Mutations in a nanobody against a DUF72 domain-containing protein from Actinomycetes

Target, possibly a single domain of the protein: MPAGFEFTLKAWQVVTHSSSSPTYRRMTVPLAQEDRGEVGAFRSTPPVLRGWTRTLECAQVLRATAVLLQCPASFRPTGENVERMTAFLSAAPRQGLRVLWEPRGSRPVSLLVELCRDLDLVHVVDPMQTETVTPEQTYYRLHGTSGMRHVHTDAELERLRDQVRGRPDPYVMFNNLLRARDAERFLELVRGRA

Starting nanobody (VHH): QVQLVETGGGLVQAGGSLRLSCAASGNISSIFRTGWYRQAPGKQRELVAAILRGGYINYADSVQGRFTISRDNAKNAVYLQMNSLTPEDTAVYFCNALRIDRSSDNYAKNYWGQGTQVTVSS

Predicted complex (target, then binder):
């Protein structure tokens, strides 16, 4: 089976993002007032648990194989945040989905290794910035230095090719406006290497 | 099953110290986190300190710098050294172990000790 036919679904922001996050300003239906102190940071609260259940329901409809937990930089590795993440992810049903975790900001490598190993997480990174602690399940998300309008250069794509070389079944996801074009450029580069 | 037995609670004056101990027995091979939680009257149980299986240590902000968690793997024991105690530290302290067995979808289970009372007088 070709590796490129899997779907990854991003978890609903109520699981990972506090109510102050700009992502809530773009919602068609505003976050309920009673939920504002109760969302984000893997809190085991009714709105977070509902958001996780909704994410799983959508993943089943779309036949996704993985769910992405993309954390904001404001989710610092404090004692309380590590405890909340551990409690949530150890208890939450996964229904056969791989759980991908993209932290933002720096964390001790020993914490990343322990959380990913013990909670069965795939460590998602931008390989231009950080090395993954789960290299046996390589999953890259490229954000580009210019944000959503970034167009990846040939040199960046060649560096990316070199970084995935020799890794079994790597997943490389582009997250810019021209992501489909950059992904096609990258595939041609990897195949031309042969 | 995992069994947890706490010792070391008691009454102490503000500024004093106590050392709590927790011995684990039973099916302990899949424990990935052990630690201490506390519950004051009328309040929710909250994290104090935890150790992950590989040794990463996790403290609540309110105890950072005053409390030290440690582990003796040979004895399957976890300790909490509590220094510079204040009346706000008064609570029942519970040992906790989180066991994960990924052979089934309902694979995580928390185990709790009976708790030990810590009272800090002013």
């Amino acid at each position: 089976m070709p590796a490129g036919f899997e779907f990854t679904l991003k978890a609903w922001q109520v699981v990972t993002h506090s109510s102050s996050s700009p992502t809530y300003r773009r919602m068609t239906v505003p976050l309920a007032q009673e939920d504002r102190g109760e969302v984000g940071a893997f809190r085991s609260t009714p709105p977070v648990l509902r958001g996780w259940t909704r994410t799983l329901e959508c993943a089943q409809v779309l036949r996704a194989t993985a769910v992405l937990l993309q954390c904001p930089a404001s989710f610092r590795p404090t004692g309380e945040n590590v405890e909340r993440m551990t409690a949530f992810l150890s208890a939450a049903p996964r229904q056969g989905l791989r759980v991908l975790w993209e932290p933002r900001g720096s964390r001790p490598v020993s914490l990343l290794v322990e959380l990913c190993r013990d909670l069965d997480l795939v460590h998602v990174v931008d390989p231009m910035q950080t090395e993954t602690v789960t290299p046996e399940q390589t999953y890259y998300r490229l954000h580009g230095t210019s944000g959503m309008r970034h167009v990846h250069t040939d040199a960046e794509l060649e560096r990316l090719r070199d970084q995935v070389r020799g890794r079994p079944d790597p997943y490389v996801m582009f997250n810019n406006l021209l992501r489909a074009r950059d992904a096609e450029r990258f595939l041609e580069l990897v195949r031309g290497r042969a | 099953q995992v069994q947890l037995v706490e010792t070391g609670g008691g009454l102490v004056q503000a500024g004093g110290s106590l050392r709590l101990s927790c011995a684990a027995s039973g099916n302990i091979s899949s424990i990935f986190r052990t630690g201490w939680y506390r519950q004051a009257p009328g309040k929710q149980r909250e994290l104090v300190a935890a150790i992950l299986r590989g040794g990463y240590i996790n403290y609540a902000d309110s105890v950072q710098g005053r409390f030290t968690i440690s582990r003796d793997n040979a004895k399957n024991a976890v300790y909490l050294q509590m220094n510079s105690l204040t009346p706000e530290d008064t609570a029942v302290y519970f040992c906790n172990a989180l066991r994960i067995d990924r052979s089934s979808d309902n694979y995580a289970k928390n185990y709790w000790g009976q708790g030990t009372q810590v009272t800090v007088s002013s």

The site lay on two helical stretches of the target, Gly79 to Ala91 and Ser110 to Leu119, and the loops beside them. The nanobody's CDR2 gathered around target Glu114, its framework residues Tyr37 and Leu47 met target Glu83, and its Phe32 in CDR1 rested on target Thr86, Asp118 and Leu119. Numbering is sequential along each chain and follows no antibody scheme.

All structures and changes in binding described here were predicted, and none was measured. Each trial was built on and compared with the best design so far, called the reference.

Trial 1 introduced R33N/G55S, and computed binding went down sharply. Arg33 in CDR1 had grazed target Glu83 and Thr86, while the backbone of Gly55 in CDR2 hydrogen-bonded to target Glu114. The variant could not be placed reliably on the target. Losing a positive charge near an acid may have hurt, as may losing glycine's backbone freedom.

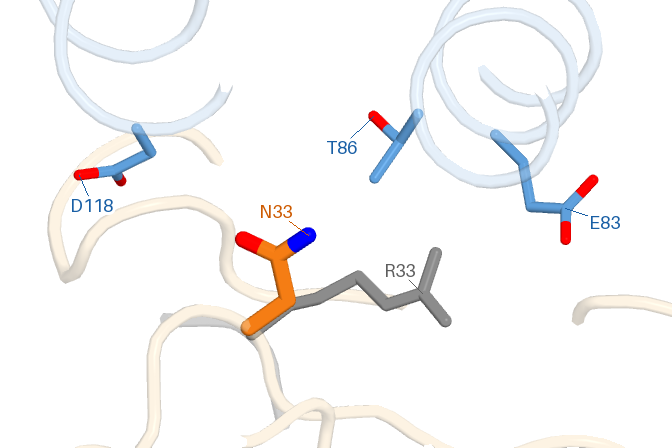
R33N overlaid on the reference pose near target Glu83 and Thr86, with the old side chain gray, the new one orange and target residues blue. Only one of the repeated predictions is pictured each time, with dashes for its possible hydrogen bonds; only those that persist from model to model count as bonds in the text.

In trial 2, R102T scored far below the reference. Arg102 in CDR3 had hydrogen-bonded to the backbone of target Arg117 and lain against target Asp120. No dependable complex emerged with threonine, which is probably too short to make those contacts.

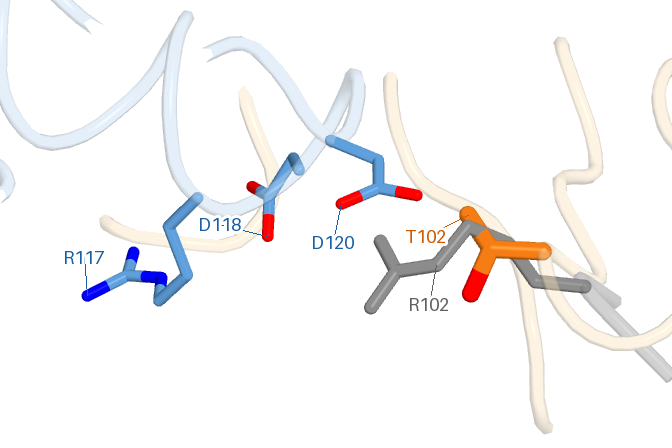
R102T beside target Arg117, Asp118 and Asp120.

Trial 3, R99I/R102W, came out far behind in the prediction, with no clear binding mode. Of these CDR3 arginines, only Arg102 had held the target steadily. Neither a small nor a bulky replacement had served there, suggesting that its charge or hydrogen bonding mattered at this stage, although R99I may have contributed.

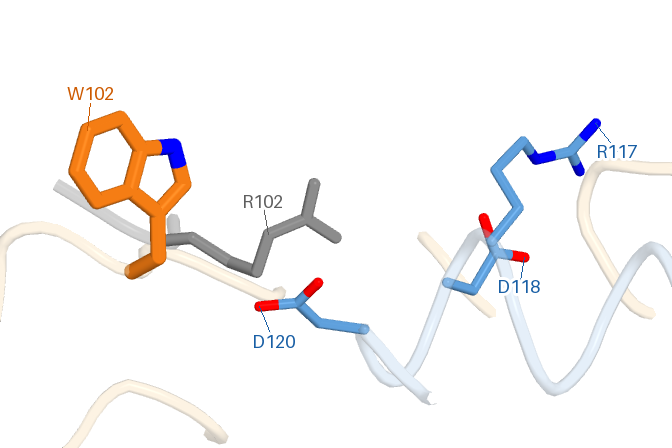
R102W overlaid on the reference pose near target Arg117 and Asp120.

With Y107V in trial 4, the nanobody was expected to be a stronger binder, and it became the reference. Tyr107 in CDR3 had brushed target Leu89, Ser90 and Arg94, whereas valine brushed only Ser90. These contacts do not explain the gain, though a compact, beta-branched residue may have let the loop settle more easily.

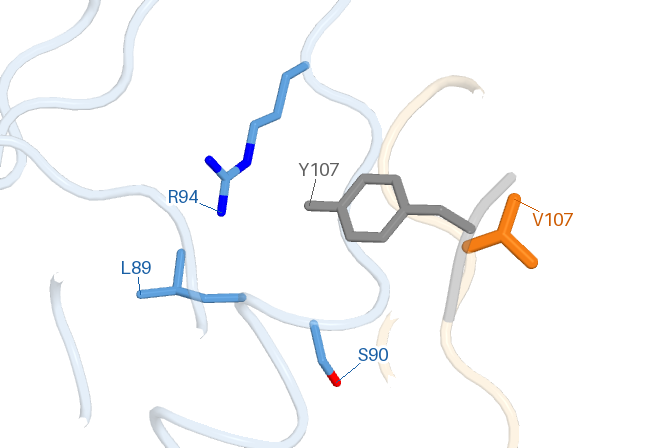
Y107V beside target Leu89, Ser90 and Arg94.

Trial 5 made L52V/G54Q in CDR2 and scored far below the reference. Both residues had engaged target Glu114, Leu52 by packing and Gly54 through a backbone hydrogen bond. The variant's position was uncertain. Valine has less reach than leucine, and glutamine may have strained a turn suited to glycine.

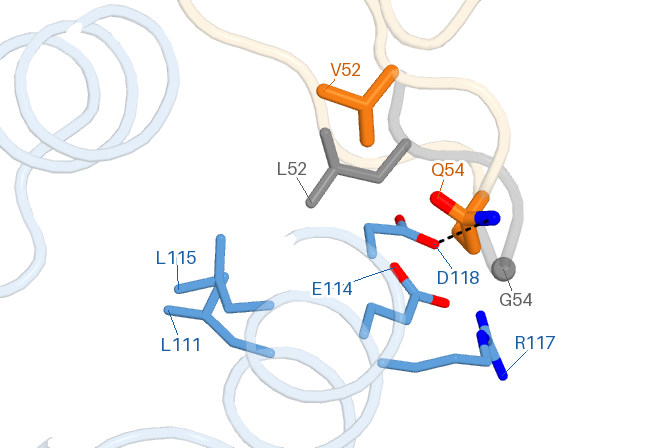
L52V and G54Q near target Glu114, Leu115 and Asp118.

In trial 6, L52F/N110D came out ahead in the prediction, and both mutations were carried forward. Where Leu52 had lain against target Glu114 alone, Phe52 also reached target Val82, Thr86 and Leu115, so the ring spanned a partly hydrophobic patch between the helices. Binder position 110 in CDR3 made no lasting contact before or after.

Elsewhere, binder Asp105 and Val107 settled against target Arg94, and Val107 formed a backbone-to-backbone hydrogen bond with target Ser90. Binder Phe32 left target Thr86, and binder Tyr56 lost its backbone bond to target Glu114. The added packing was a plausible source of the gain, but this trial did not separate the mutations.

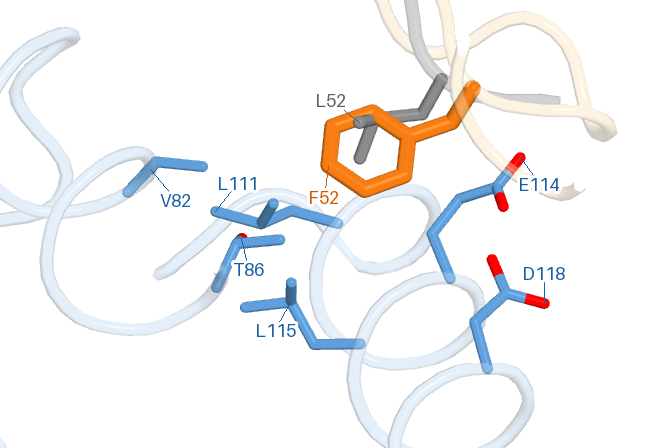
L52F among target Val82, Thr86, Glu114 and Leu115.

Trial 7 tested Y56M, and computed binding went down steeply. Tyr56 in CDR2 had covered target Leu111 and Glu114, and the methionine variant gave no trustworthy complex. A flexible chain probably could not stand in for a flat ring with a polar tip.

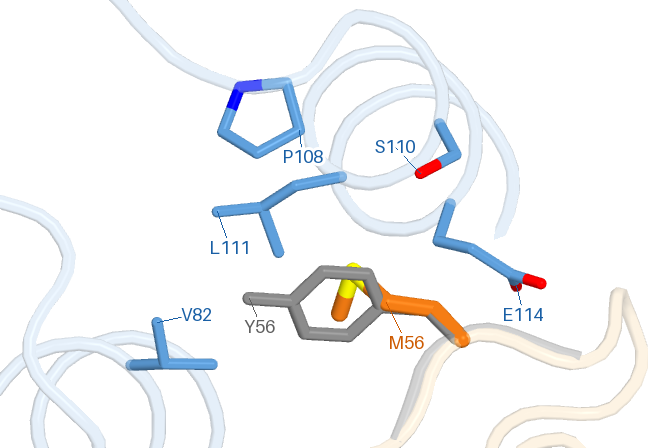
Y56M overlaid on the reference pose near target Pro108, Leu111 and Glu114.

The N58L/V107Y variant of trial 8 was expected to be a much weaker binder and could not be placed with confidence. Asn58 in CDR2 had hydrogen-bonded to the backbone of target Gly79 and touched target Val82. Binder Val107 had fitted against target Ser90, Arg94 and Leu119. Leucine's side chain cannot form that bond, and tyrosine reversed an earlier gain, so either could have been responsible.

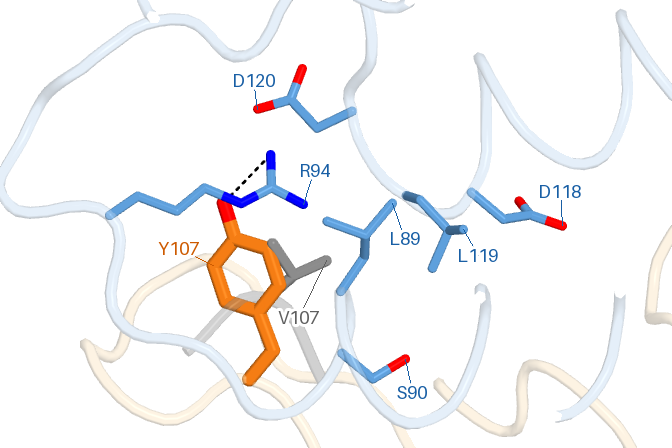
V107Y beside target Ser90, Arg94 and Leu119.

Trial 9, F52L/Y56R, scored far below the reference and had no settled pose. It removed both CDR2 rings, which together had covered target Val82, Thr86, Leu111, Glu114 and Leu115. Any attraction between the new arginine and target Glu114 apparently could not make up for that packing.

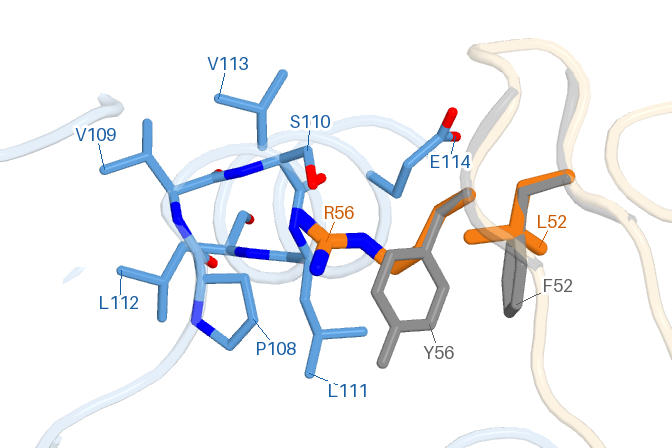
F52L and Y56R overlaid on the reference pose near target Leu111 and Glu114.

In trial 10, N106I left computed binding about the same and was not kept. Either side chain at this CDR3 position rested on target Ala91, suggesting that polarity mattered little there. Binder Asp105 gained a backbone-to-backbone hydrogen bond with target Arg94, without evident benefit.

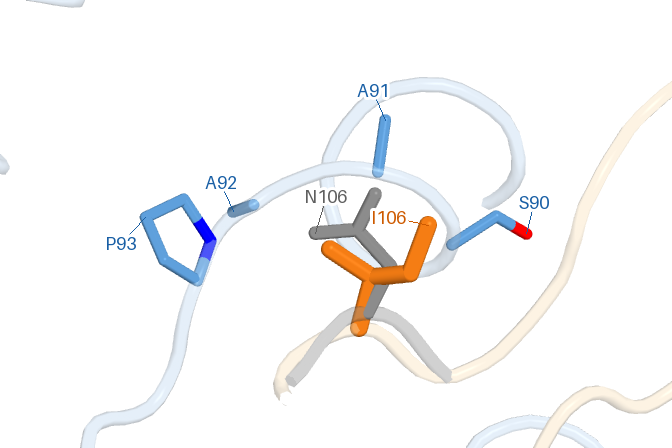
N106I beside target Ala91, Ala92 and Pro93.

Trial 11 combined R33K/A108R and came out far behind in the prediction. In the reference, binder Arg33 now formed a salt bridge with target Glu83 and leaned on target Thr86, while Ala108 in CDR3 paired its backbone with that of target Ser90. No reliable complex was obtained. Lysine keeps the charge but lacks arginine's hydrogen-bonding geometry, and a long side chain at 108 may have crowded the backbone pairing.

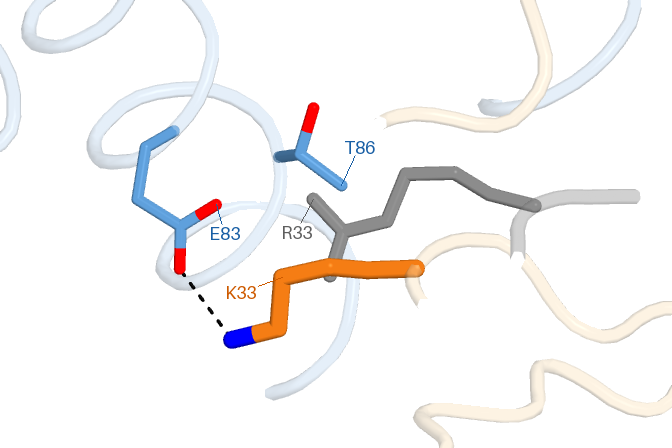
R33K beside target Glu83 and Thr86.

With R53L in trial 12, computed binding went far down and the nanobody's placement became uncertain. Arg53 in CDR2 had formed a salt bridge with target Asp118 while sitting near the like charge of target Arg117. The bridge seems to have been worth more than relief from that repulsion.

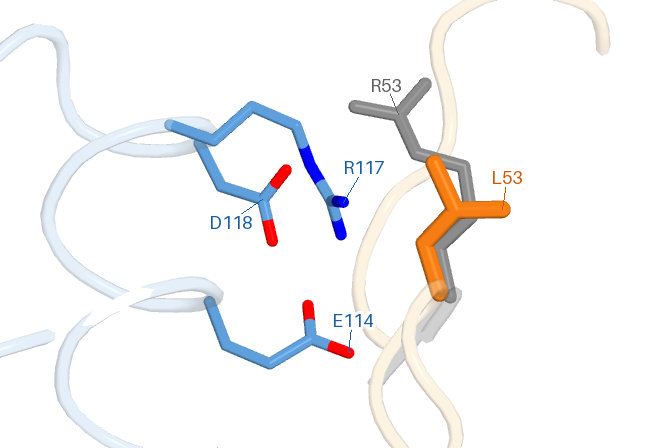
R53L overlaid on the reference pose near target Arg117 and Asp118.

Trial 13 made F52L alone and scored far below the reference. Without the ring between the target helices, no convincing pose remained. Because binder Asp110 was still present, this pointed to Phe52 as the source of the gain in trial 6. The contacts do not explain why leucine had supported a pose in earlier designs but not here.

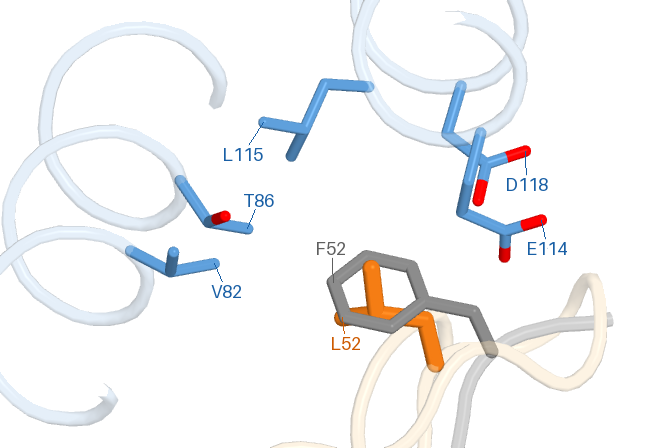
F52L among target Val82, Thr86, Glu114 and Leu115.

In trial 14, R53H came out behind in the prediction. Histidine only skimmed target Glu114 and did not replace the salt bridge to target Asp118, and binder Asp105 lost its packing against target Arg94. A shorter, mostly neutral side chain was presumably a poor partner for the aspartate.

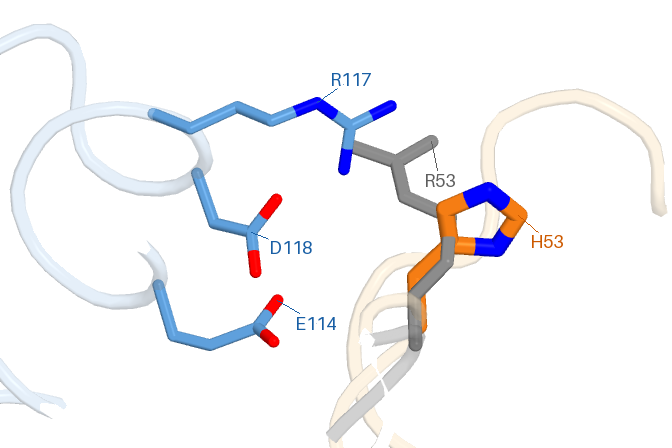
R53H beside target Glu114, Arg117 and Asp118.

Trial 15, R53W/I100H, was expected to give a much weaker binder, and its pose was unresolved. Ile100 in CDR3 had made only glancing contact with target Asp118. Loss of the binder's Arg53 salt bridge would fit the other results at that position, although a cost from I100H could not be excluded.

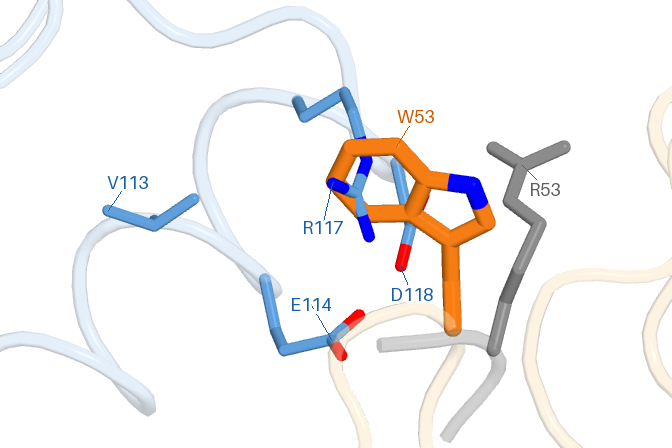
R53W overlaid on the reference pose near target Glu114, Arg117 and Asp118.

After F32R in trial 16, computed binding went down. Binder Phe32 had lain against target Asp118 and Leu119. Arginine formed a salt bridge with the former but gave up the latter, and binder Arg53 lost its own bridge, as though the arginines competed for one acid. Binder Ile100 gained contact with target Ser90, but binder Val107 lost its backbone bond there and binder Phe52 left target Thr86.

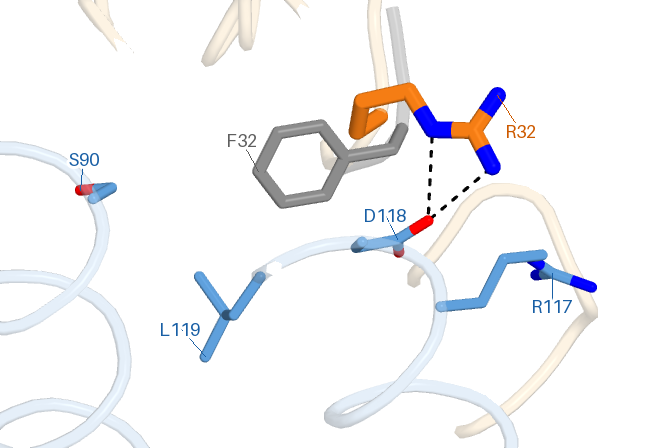
F32R beside target Asp118 and Leu119.

Trial 17 made Y56F, which scored far below the reference. The ring still met target Leu111 but no longer lay against target Glu114. Only a hydroxyl had been removed, so that group may have helped position the ring, though the contacts hardly account for so large a drop.

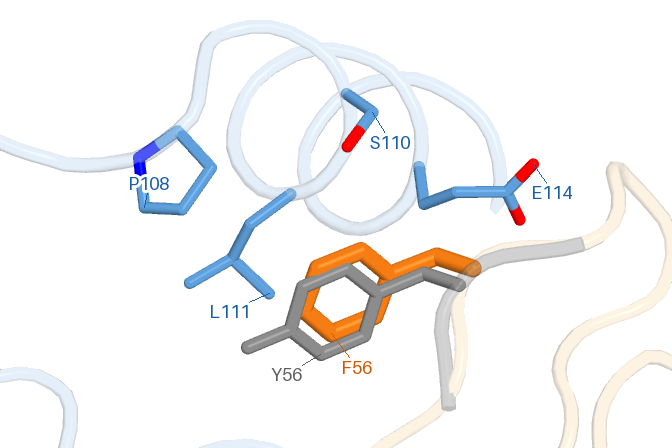
Y56F beside target Leu111 and Glu114.

In trial 18, A108V came out behind in the prediction. Valine still touched target Ser90, but binder residues 107 and 108 both lost their backbone hydrogen bonds to it. Binder Val107 also left target Leu119, and binder Phe52 left target Thr86. The extra bulk probably held CDR3 away from the helix.

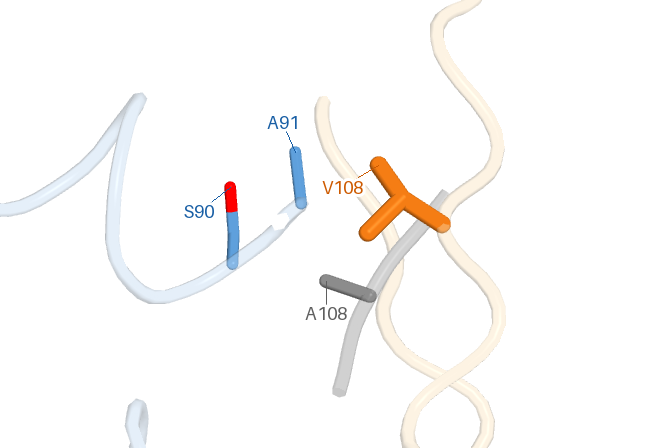
A108V beside target Ser90 and Ala91.

The best design was that of trial 6, carrying L52F/Y107V/N110D. It had a confidently modelled interface and was expected to be a much stronger binder than the starting nanobody.

Final sequence: QVQLVETGGGLVQAGGSLRLSCAASGNISSIFRTGWYRQAPGKQRELVAAIFRGGYINYADSVQGRFTISRDNAKNAVYLQMNSLTPEDTAVYFCNALRIDRSSDNVAKDYWGQGTQVTVSS

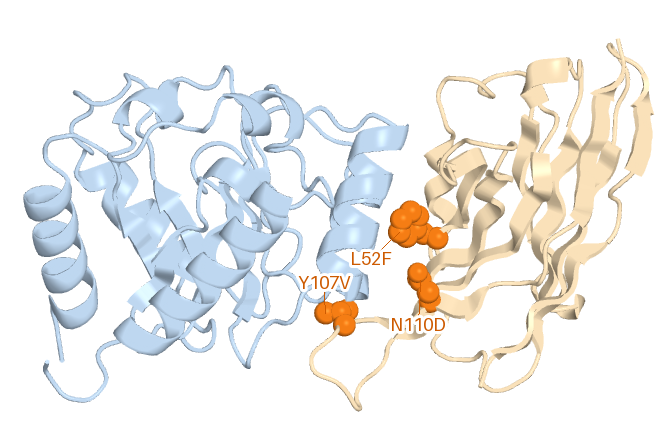
The final complex, with the target pale blue, the nanobody pale orange and the side chains changed by L52F/Y107V/N110D as orange spheres.

Against this target, the predictions favored an aromatic CDR2, with Phe52 spanning the target helices and tyrosine specifically at 56, over target Leu111 and Glu114. They also favored binder Arg53 as the partner for target Asp118, with binder Phe32 supplying a nonpolar face for target Leu119. In CDR3, compact Val107 and Ala108 suited close backbone pairing with target Ser90, while position 106 accepted isoleucine as well as asparagine.

The modelled interface also relied on binder Arg33, Tyr37 and Leu47 at target Glu83, binder Gly54 and Gly55 at target Glu114, binder Asn58 at target Gly79, and binder Asp105 along target Pro93 to Gln95. These were changed only in pairs or not at all, so their individual importance was less certain. Replacing binder Arg102 was costly early on, although it was not among the final contacts. The predictions argued against shrinking the CDR2 rings, removing the charge at 53, placing a competing arginine at 32, or adding bulk at 107 and 108.